The surface our nanobody covers is mostly helical, with small and oily side chains flanked by charged ones. It belongs to a DUF3572 domain-containing protein from Hyphomicrobiales.

Target: MKDITRPTSRTAGATKSTPDAETLAVSALSFIASDPVLMPRFLAMSGIEASDIRRAAAEPGFLAGVLNFLLAHEPSLMAFCEATGSDPAQVGRAAQMLPGGDGSFDRST

Starting nanobody: DVQLQESGGGLVQAGGSLRLSCAASGSTDDIFLRGWWRQAPGKEREFVARIYFDGSAGLADSVKGRFTISIDSAENTLALQMNRLKPEDTAVYYCFAIGLGLYWGQGTQVTVSS

Computed backbone of the complex, before any changes:
Amino acid sequence: MKDITRPTSRTAGATKSTPDAETLAVSALSFIASDPVLMPRFLAMSGIEASDIRRAAAEPGFLAGVLNFLLAHEPSLMAFCEATGSDPAQVGRAAQMLPGGDGSFDRST
Amino acid sequence: DVQLQESGGGLVQAGGSLRLSCAASGSTDDIFLRGWWRQAPGKEREFVARIYFDGSAGLADSVKGRFTISIDSAENTLALQMNRLKPEDTAVYYCFAIGLGLYWGQGTQVTVSS
Repeated sequence: MKDITRPTSRTAGATKSTPDAETLAVSALSFIASDPVLMPRFLAMSGIEASDIRRAAAEPGFLAGVLNFLLAHEPSLMAFCEATGSDPAQVGRAAQMLPGGDGSFDRST
Repeated sequence: DVQLQESGGGLVQAGGSLRLSCAASGSTDDIFLRGWWRQAPGKEREFVARIYFDGSAGLADSVKGRFTISIDSAENTLALQMNRLKPEDTAVYYCFAIGLGLYWGQGTQVTVSS
């Protein structure tokens, strides 16, 4: 098994099979949670107390926030994309498709 | 500090059902998301389903209407009910949990014969 700690996708967003936005967001969350530096940083930047993580994660916009965290830091975004075979444009589109993503999910937020 | 153990895999005929379980032990108070990934021979790992602490579930399109994900909070056990199984569902199924860290089970084999 090549990467037991996270899913792996093939390269480039013009593929014959593109993960849906939620699948990509769960992959991104797994990537962040596997890194002892990124997870605390994500919580700090999102204003989430560790003791309140369960409630915060259930809020609309949590998964879009995960993707937006990566999008705001290019080295982490590129590392995630390499690990999963996705590209930055795919991540950006997924963030916009999820609830609360930059206020552009469907037609409004 | 979190251990996950899968069970319930096996061989089943197409059209049949299986129920996978994933027992969690250790420090699980921060776990907010649990779910399943699967990997078929020679294929990339595929997302199957996830469930939040509040019970809100999401499933991959390939399994919607056939699979159901649930949590038994009293036993700290995640379940995946798999109905109307197809040969394409043959894979090793991995339980995962996310909190302040990421945790994986070791996998359980599901084989669906035609």

Residues are numbered sequentially along each chain, without an antibody scheme. Every structure here is a computer model, and every effect on binding is predicted from those models, not measured.

At the outset, the binder's CDR1 loop hydrogen-bonds through its backbone to target R54, CDR2 forms a salt bridge with target E22, and CDR3 lies across target V26 to S34. All mutations are in the binder.

## Candidate 1: G99->A

We begin in CDR3, where G99 grazes target A33 and M39. The G99->A variant is predicted to bind about as well as the starting design, which we keep. Alanine still brushes M39, so there seems to be room for a methyl group but little reward.

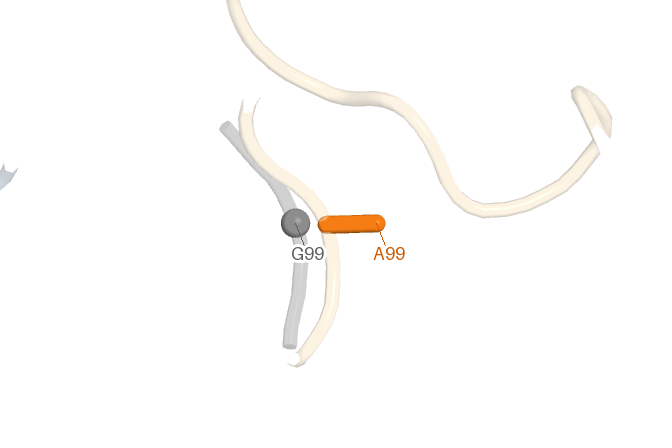
G99->A, with no target residue near enough to draw; in the close-ups, old side chains are gray, new ones orange and target residues blue. Each close-up shows one of several predicted models, with close polar atoms joined by dashes; only those that persist from model to model count as bonds in the text.

## Candidate 2: L33->W

L33, in CDR1, only just reaches target L29. With L33->W included, the binder is expected to fall far below the starting design. Tryptophan packs against target V26, L29 and L63, but the pose shifts. Binder Y52 gains a hydrogen bond to target A57, while binder T28 loses its bond to R54 and binder F96 leaves V26. The rigid ring is probably too bulky to fit without disturbing its neighbors.

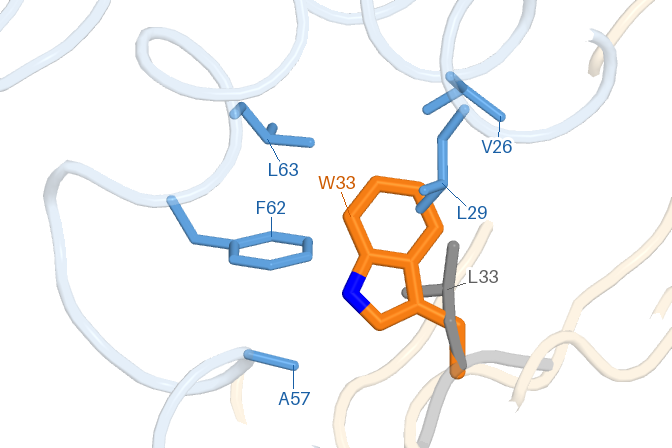
L33->W, with target V26, L29, A57, F62 and L63.

## Candidate 3: G99->I + L100->V

This pair changes G99, near target A33 and M39, and L100, which rests on target A50. The variant shows greatly reduced binding in the prediction, and we drop it. No reliable pose emerges. Two adjacent beta-branched residues may strain the loop, but we cannot separate their effects.

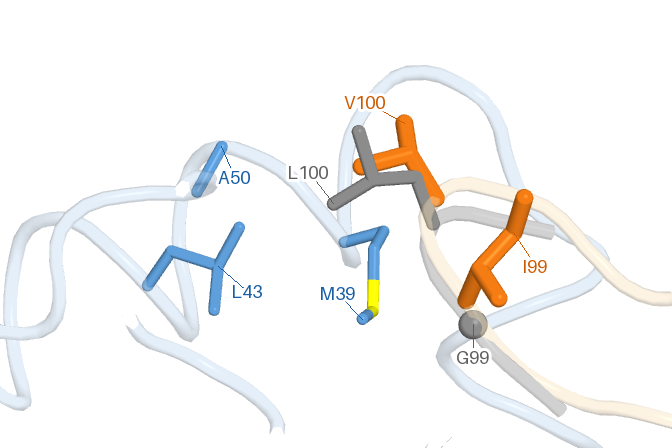
G99->I + L100->V, with target M39, L43 and A50.

## Candidate 4: F96->I

F96, at the base of CDR3, packs against target V26. The predicted consequence of F96->I is preserved binding, so the starting design stays. Isoleucine makes no consistent target contact, the pose moves, and binder Y52 slips off target A57. Apparently the ring's contact with V26 is dispensable.

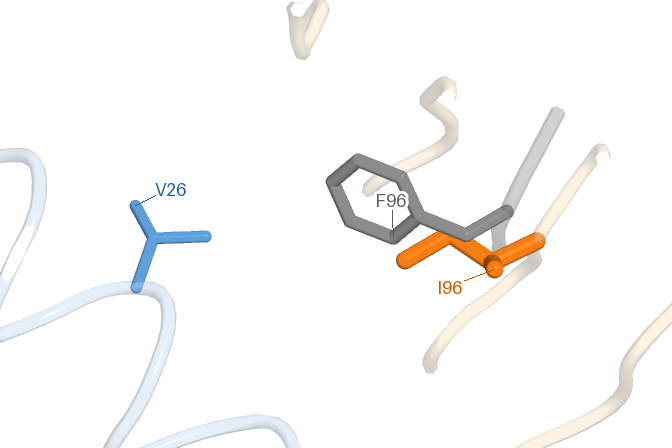
F96->I, with target V26.

## Candidate 5: D30->P + F32->Y

In CDR1, D30 skims target I53 and R54, while F32 nestles among L29, I53, R54, A57 and F62. The D30->P + F32->Y variant is predicted to be a far weaker binder than the starting design. The model cannot place it with confidence. Proline may distort the loop, or tyrosine's hydroxyl may sit badly in a largely oily pocket; either could be responsible.

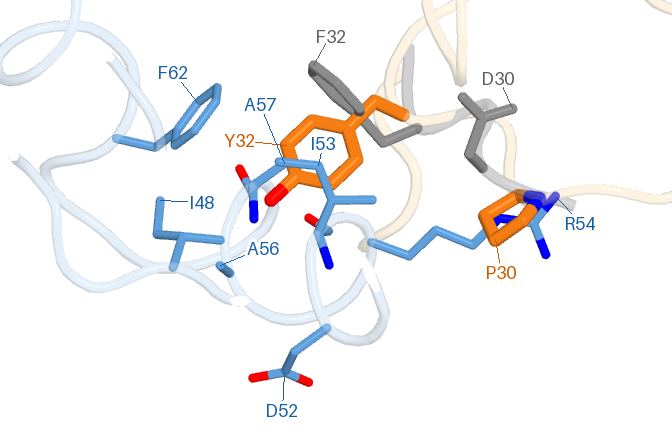
D30->P + F32->Y laid onto the earlier pose, with target residues including I53, R54, A57 and F62.

## Candidate 6: F96->A

We return to F96 and its contact with target V26. As long as F96->A is included, the binder is expected to underperform the starting design by a wide margin. Alanine has no stable target contact, and binder W37 now packs on V26. Isoleucine lost that contact too, at no clear cost, so the likelier explanation is that position 96 needs hydrophobic bulk to support the binding face.

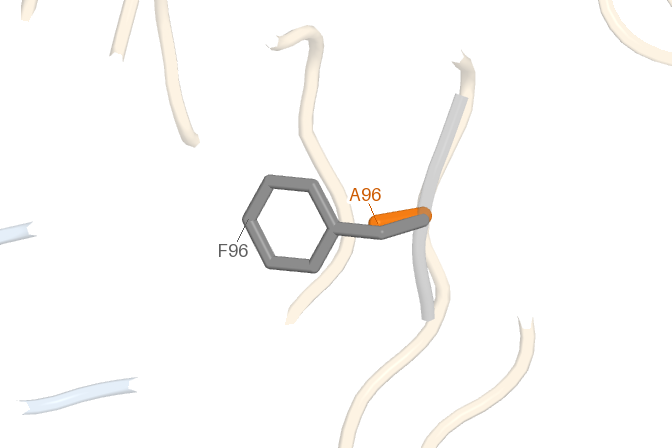
F96->A, with the old binder laid onto the new pose and no target residue near enough to draw.

## Candidate 7: L33->M

Here again is L33, in light contact with target L29. The L33->M variant shows improved binding in the model and becomes the best design so far. Methionine packs against target V26 and L29. Slender and flexible, it can plausibly reach this hydrophobic patch without the disruption that tryptophan brings.

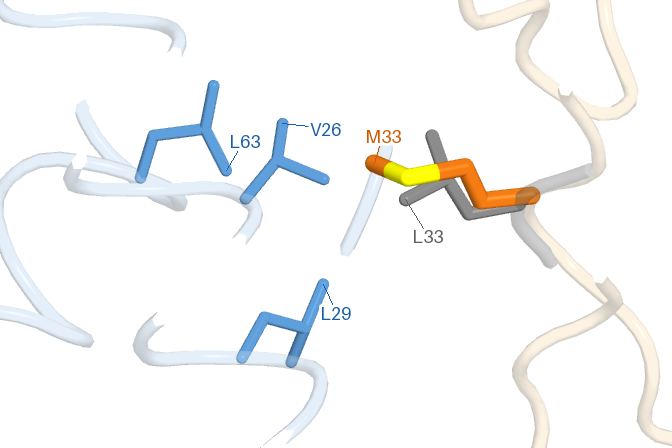
L33->M, with target V26, L29 and L63.

## Candidate 8: G101->Q

Now carrying M33, we turn to G101 in CDR3, which brushes target A33. The computed consequence of G101->Q is essentially unchanged binding, and we keep glycine. Glutamine makes the same faint contact, suggesting that its side chain stays largely in solvent.

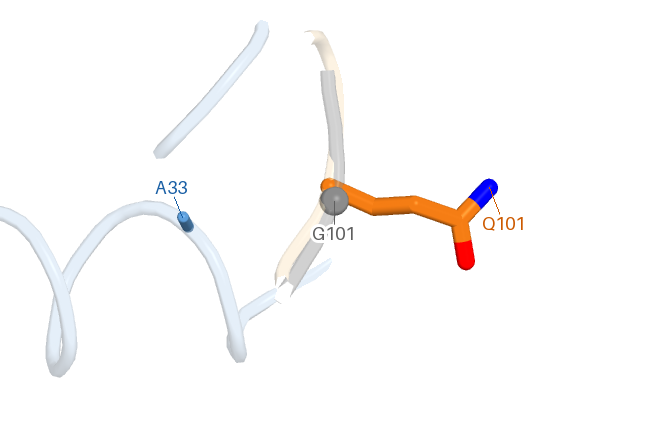
G101->Q, with target A33.

## Candidate 9: Y52->N + F53->I

In CDR2, Y52 now only grazes target A57 and L63, and F53 lies against target R54. The Y52->N + F53->I variant is predicted to be on a par with the best design so far, and is not retained. Asparagine has no lasting target contact, isoleucine still packs on R54, and binder L100 picks up target I53. Neither ring seems essential in this design, though opposing effects could cancel.

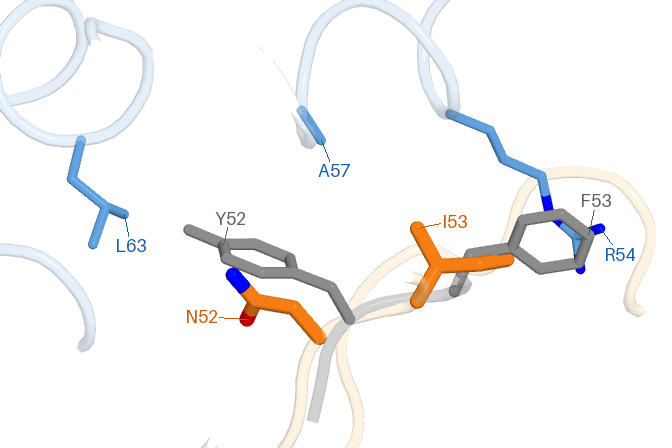
Y52->N + F53->I, with target R54, A57 and L63.

## Candidate 10: S56->R + G58->L

Further along CDR2, S56 has no regular contact with the target, and G58 just reaches target E22. With S56->R + G58->L included, the binder is expected to outbind the best design so far, and both mutations go forward. Leucine packs against E22, arginine brushes target A57 and A58, and binder L100 meets target I53. The longer side chains probably cover more surface, but the credit belongs to the pair.

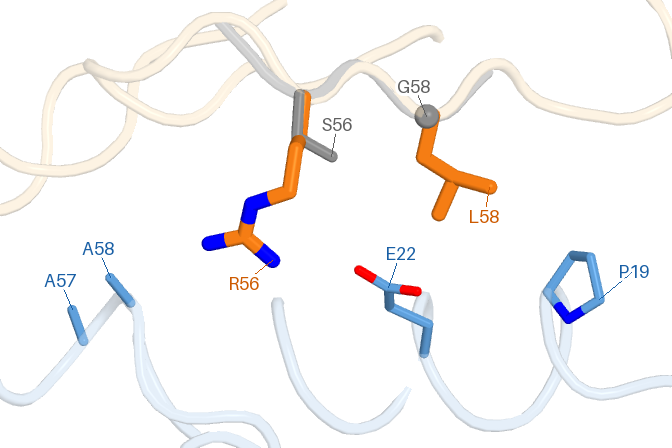
S56->R + G58->L, with the old binder laid onto the new pose, beside target P19, E22, A57 and A58.

## Candidate 11: G99->L

Back in CDR3, G99 sits at the edge of target M39. The G99->L variant shows sharply reduced binding in the prediction, so glycine stays. Leucine makes only glancing contact with target M39 and I53, while binder T28 loses its hydrogen bond to R54 and binder I98 comes off S30. Since alanine is tolerated, size is the likely problem, and it may also explain candidate 3.

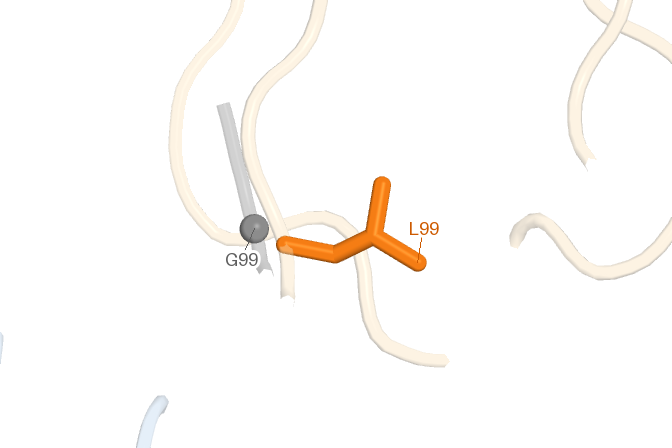
G99->L, with no target residue near enough to draw.

## Candidate 12: Y52->F

Y52 is still in loose contact with target A57 and L63. The predicted consequence of Y52->F is strengthened binding, making this the best design so far. Phenylalanine packs against both residues, and binder R56 gains a hydrogen bond to the backbone of A57, although binder L100 lets go of target I53. Removing the hydroxyl probably lets the ring settle closer to this nonpolar patch.

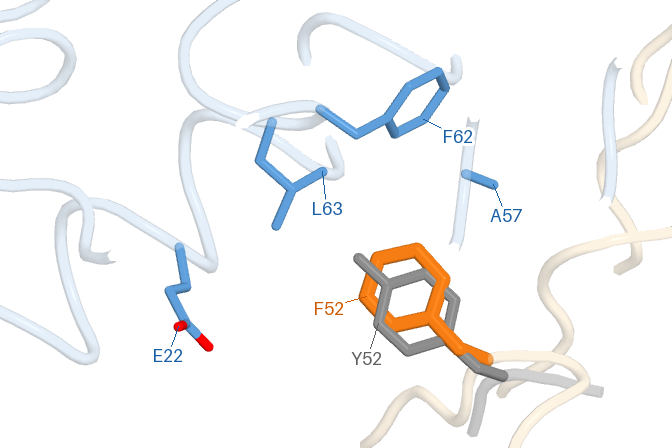
Y52->F, with target E22, A57, F62 and L63.

## Candidate 13: F53->W

Next door, F53 leans on target R54. The F53->W variant is predicted to be much the same as the best design so far, so we keep phenylalanine. Tryptophan holds the packing and adds a hydrogen bond to the backbone of R54, but binder L58 loses a contact with target P19. The gain and loss may offset each other.

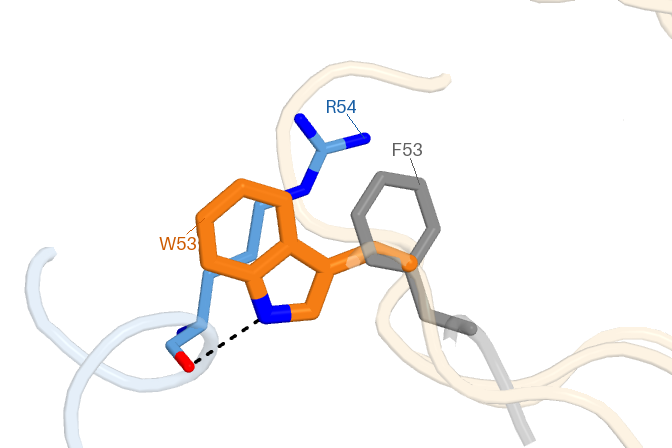
F53->W, with target R54.

## Candidate 14: L102->Y

L102, in CDR3, packs against target S30, A33 and S34, and shares a backbone hydrogen bond with A33. As long as L102->Y is included, the binder is expected to underperform the best design so far, so leucine remains. Tyrosine keeps all these interactions, and the contacts do not explain the decline.

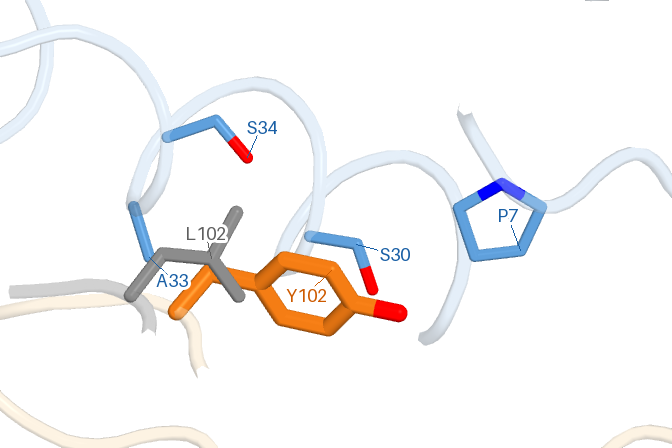
L102->Y, with target P7, S30, A33 and S34.

## Candidate 15: D29->T

D29, in CDR1, hydrogen-bonds through its backbone to target R54. The D29->T variant shows about the same modelled binding and is not carried forward. Threonine keeps the bond, as we might expect when the main chain makes it. Elsewhere, binder L58 leaves target P19, and binder D61 moves away from the like-charged target D20.

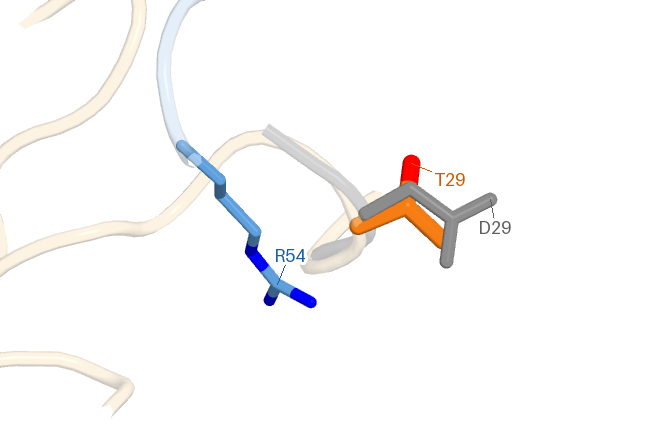
D29->T, with target R54.

## Candidate 16: G101->A

G101 still skims target A33. The predicted consequence of G101->A is preserved binding, and the best design so far stands. Alanine touches A33 just as lightly, and binder L100 regains target I53. As with glutamine, the side chain seems to matter little.

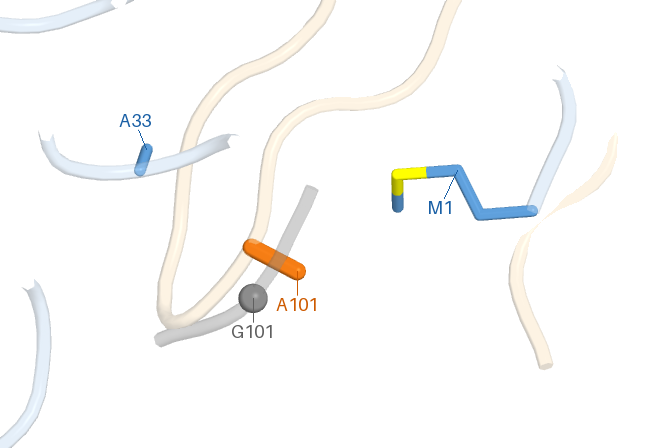
G101->A, with target M1 and A33.

## What this target wants

The best design overall is candidate 12, carrying L33->M + Y52->F + S56->R + G58->L. It is predicted to bind far better than the start, with a confidently modelled interface.

Final nanobody: DVQLQESGGGLVQAGGSLRLSCAASGSTDDIFMRGWWRQAPGKEREFVARIFFDGRALLADSVKGRFTISIDSAENTLALQMNRLKPEDTAVYYCFAIGLGLYWGQGTQVTVSS

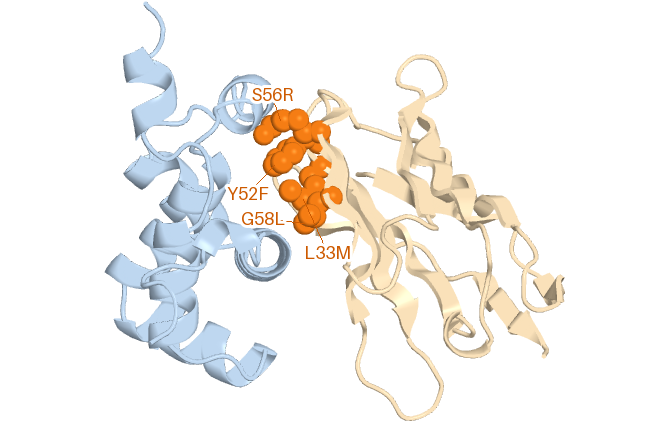
The final complex, with the target pale blue, the binder pale orange and the mutated side chains as orange spheres.

The predictions favor a hydrophobic center with polar anchors. Binder F32 sits among target L29, I53, A57 and F62, binder F47 covers target T23 and V26, and binder I98 covers target L29 and S30. The backbone of binder residues 28, 29 and 31 holds target R54, and binder R50 pairs with target E22.

Around these, the models prefer flexible methionine at binder position 33 and a hydroxyl-free ring at 52. They favor arginine at 56 together with leucine at 58, reaching the target's A57 backbone and its P19 and E22. Position 96 appears to need a large hydrophobic residue, 99 a tiny one, and 102 does better with leucine than tyrosine. Positions 29, 53 and 101 tolerate the changes tried.

The predictions argue against tryptophan at 33, alanine at 96, bulk at 99, and proline at 30 combined with tyrosine at 32. On this surface, an added contact seems to help only when the rest of the interface can stay seated.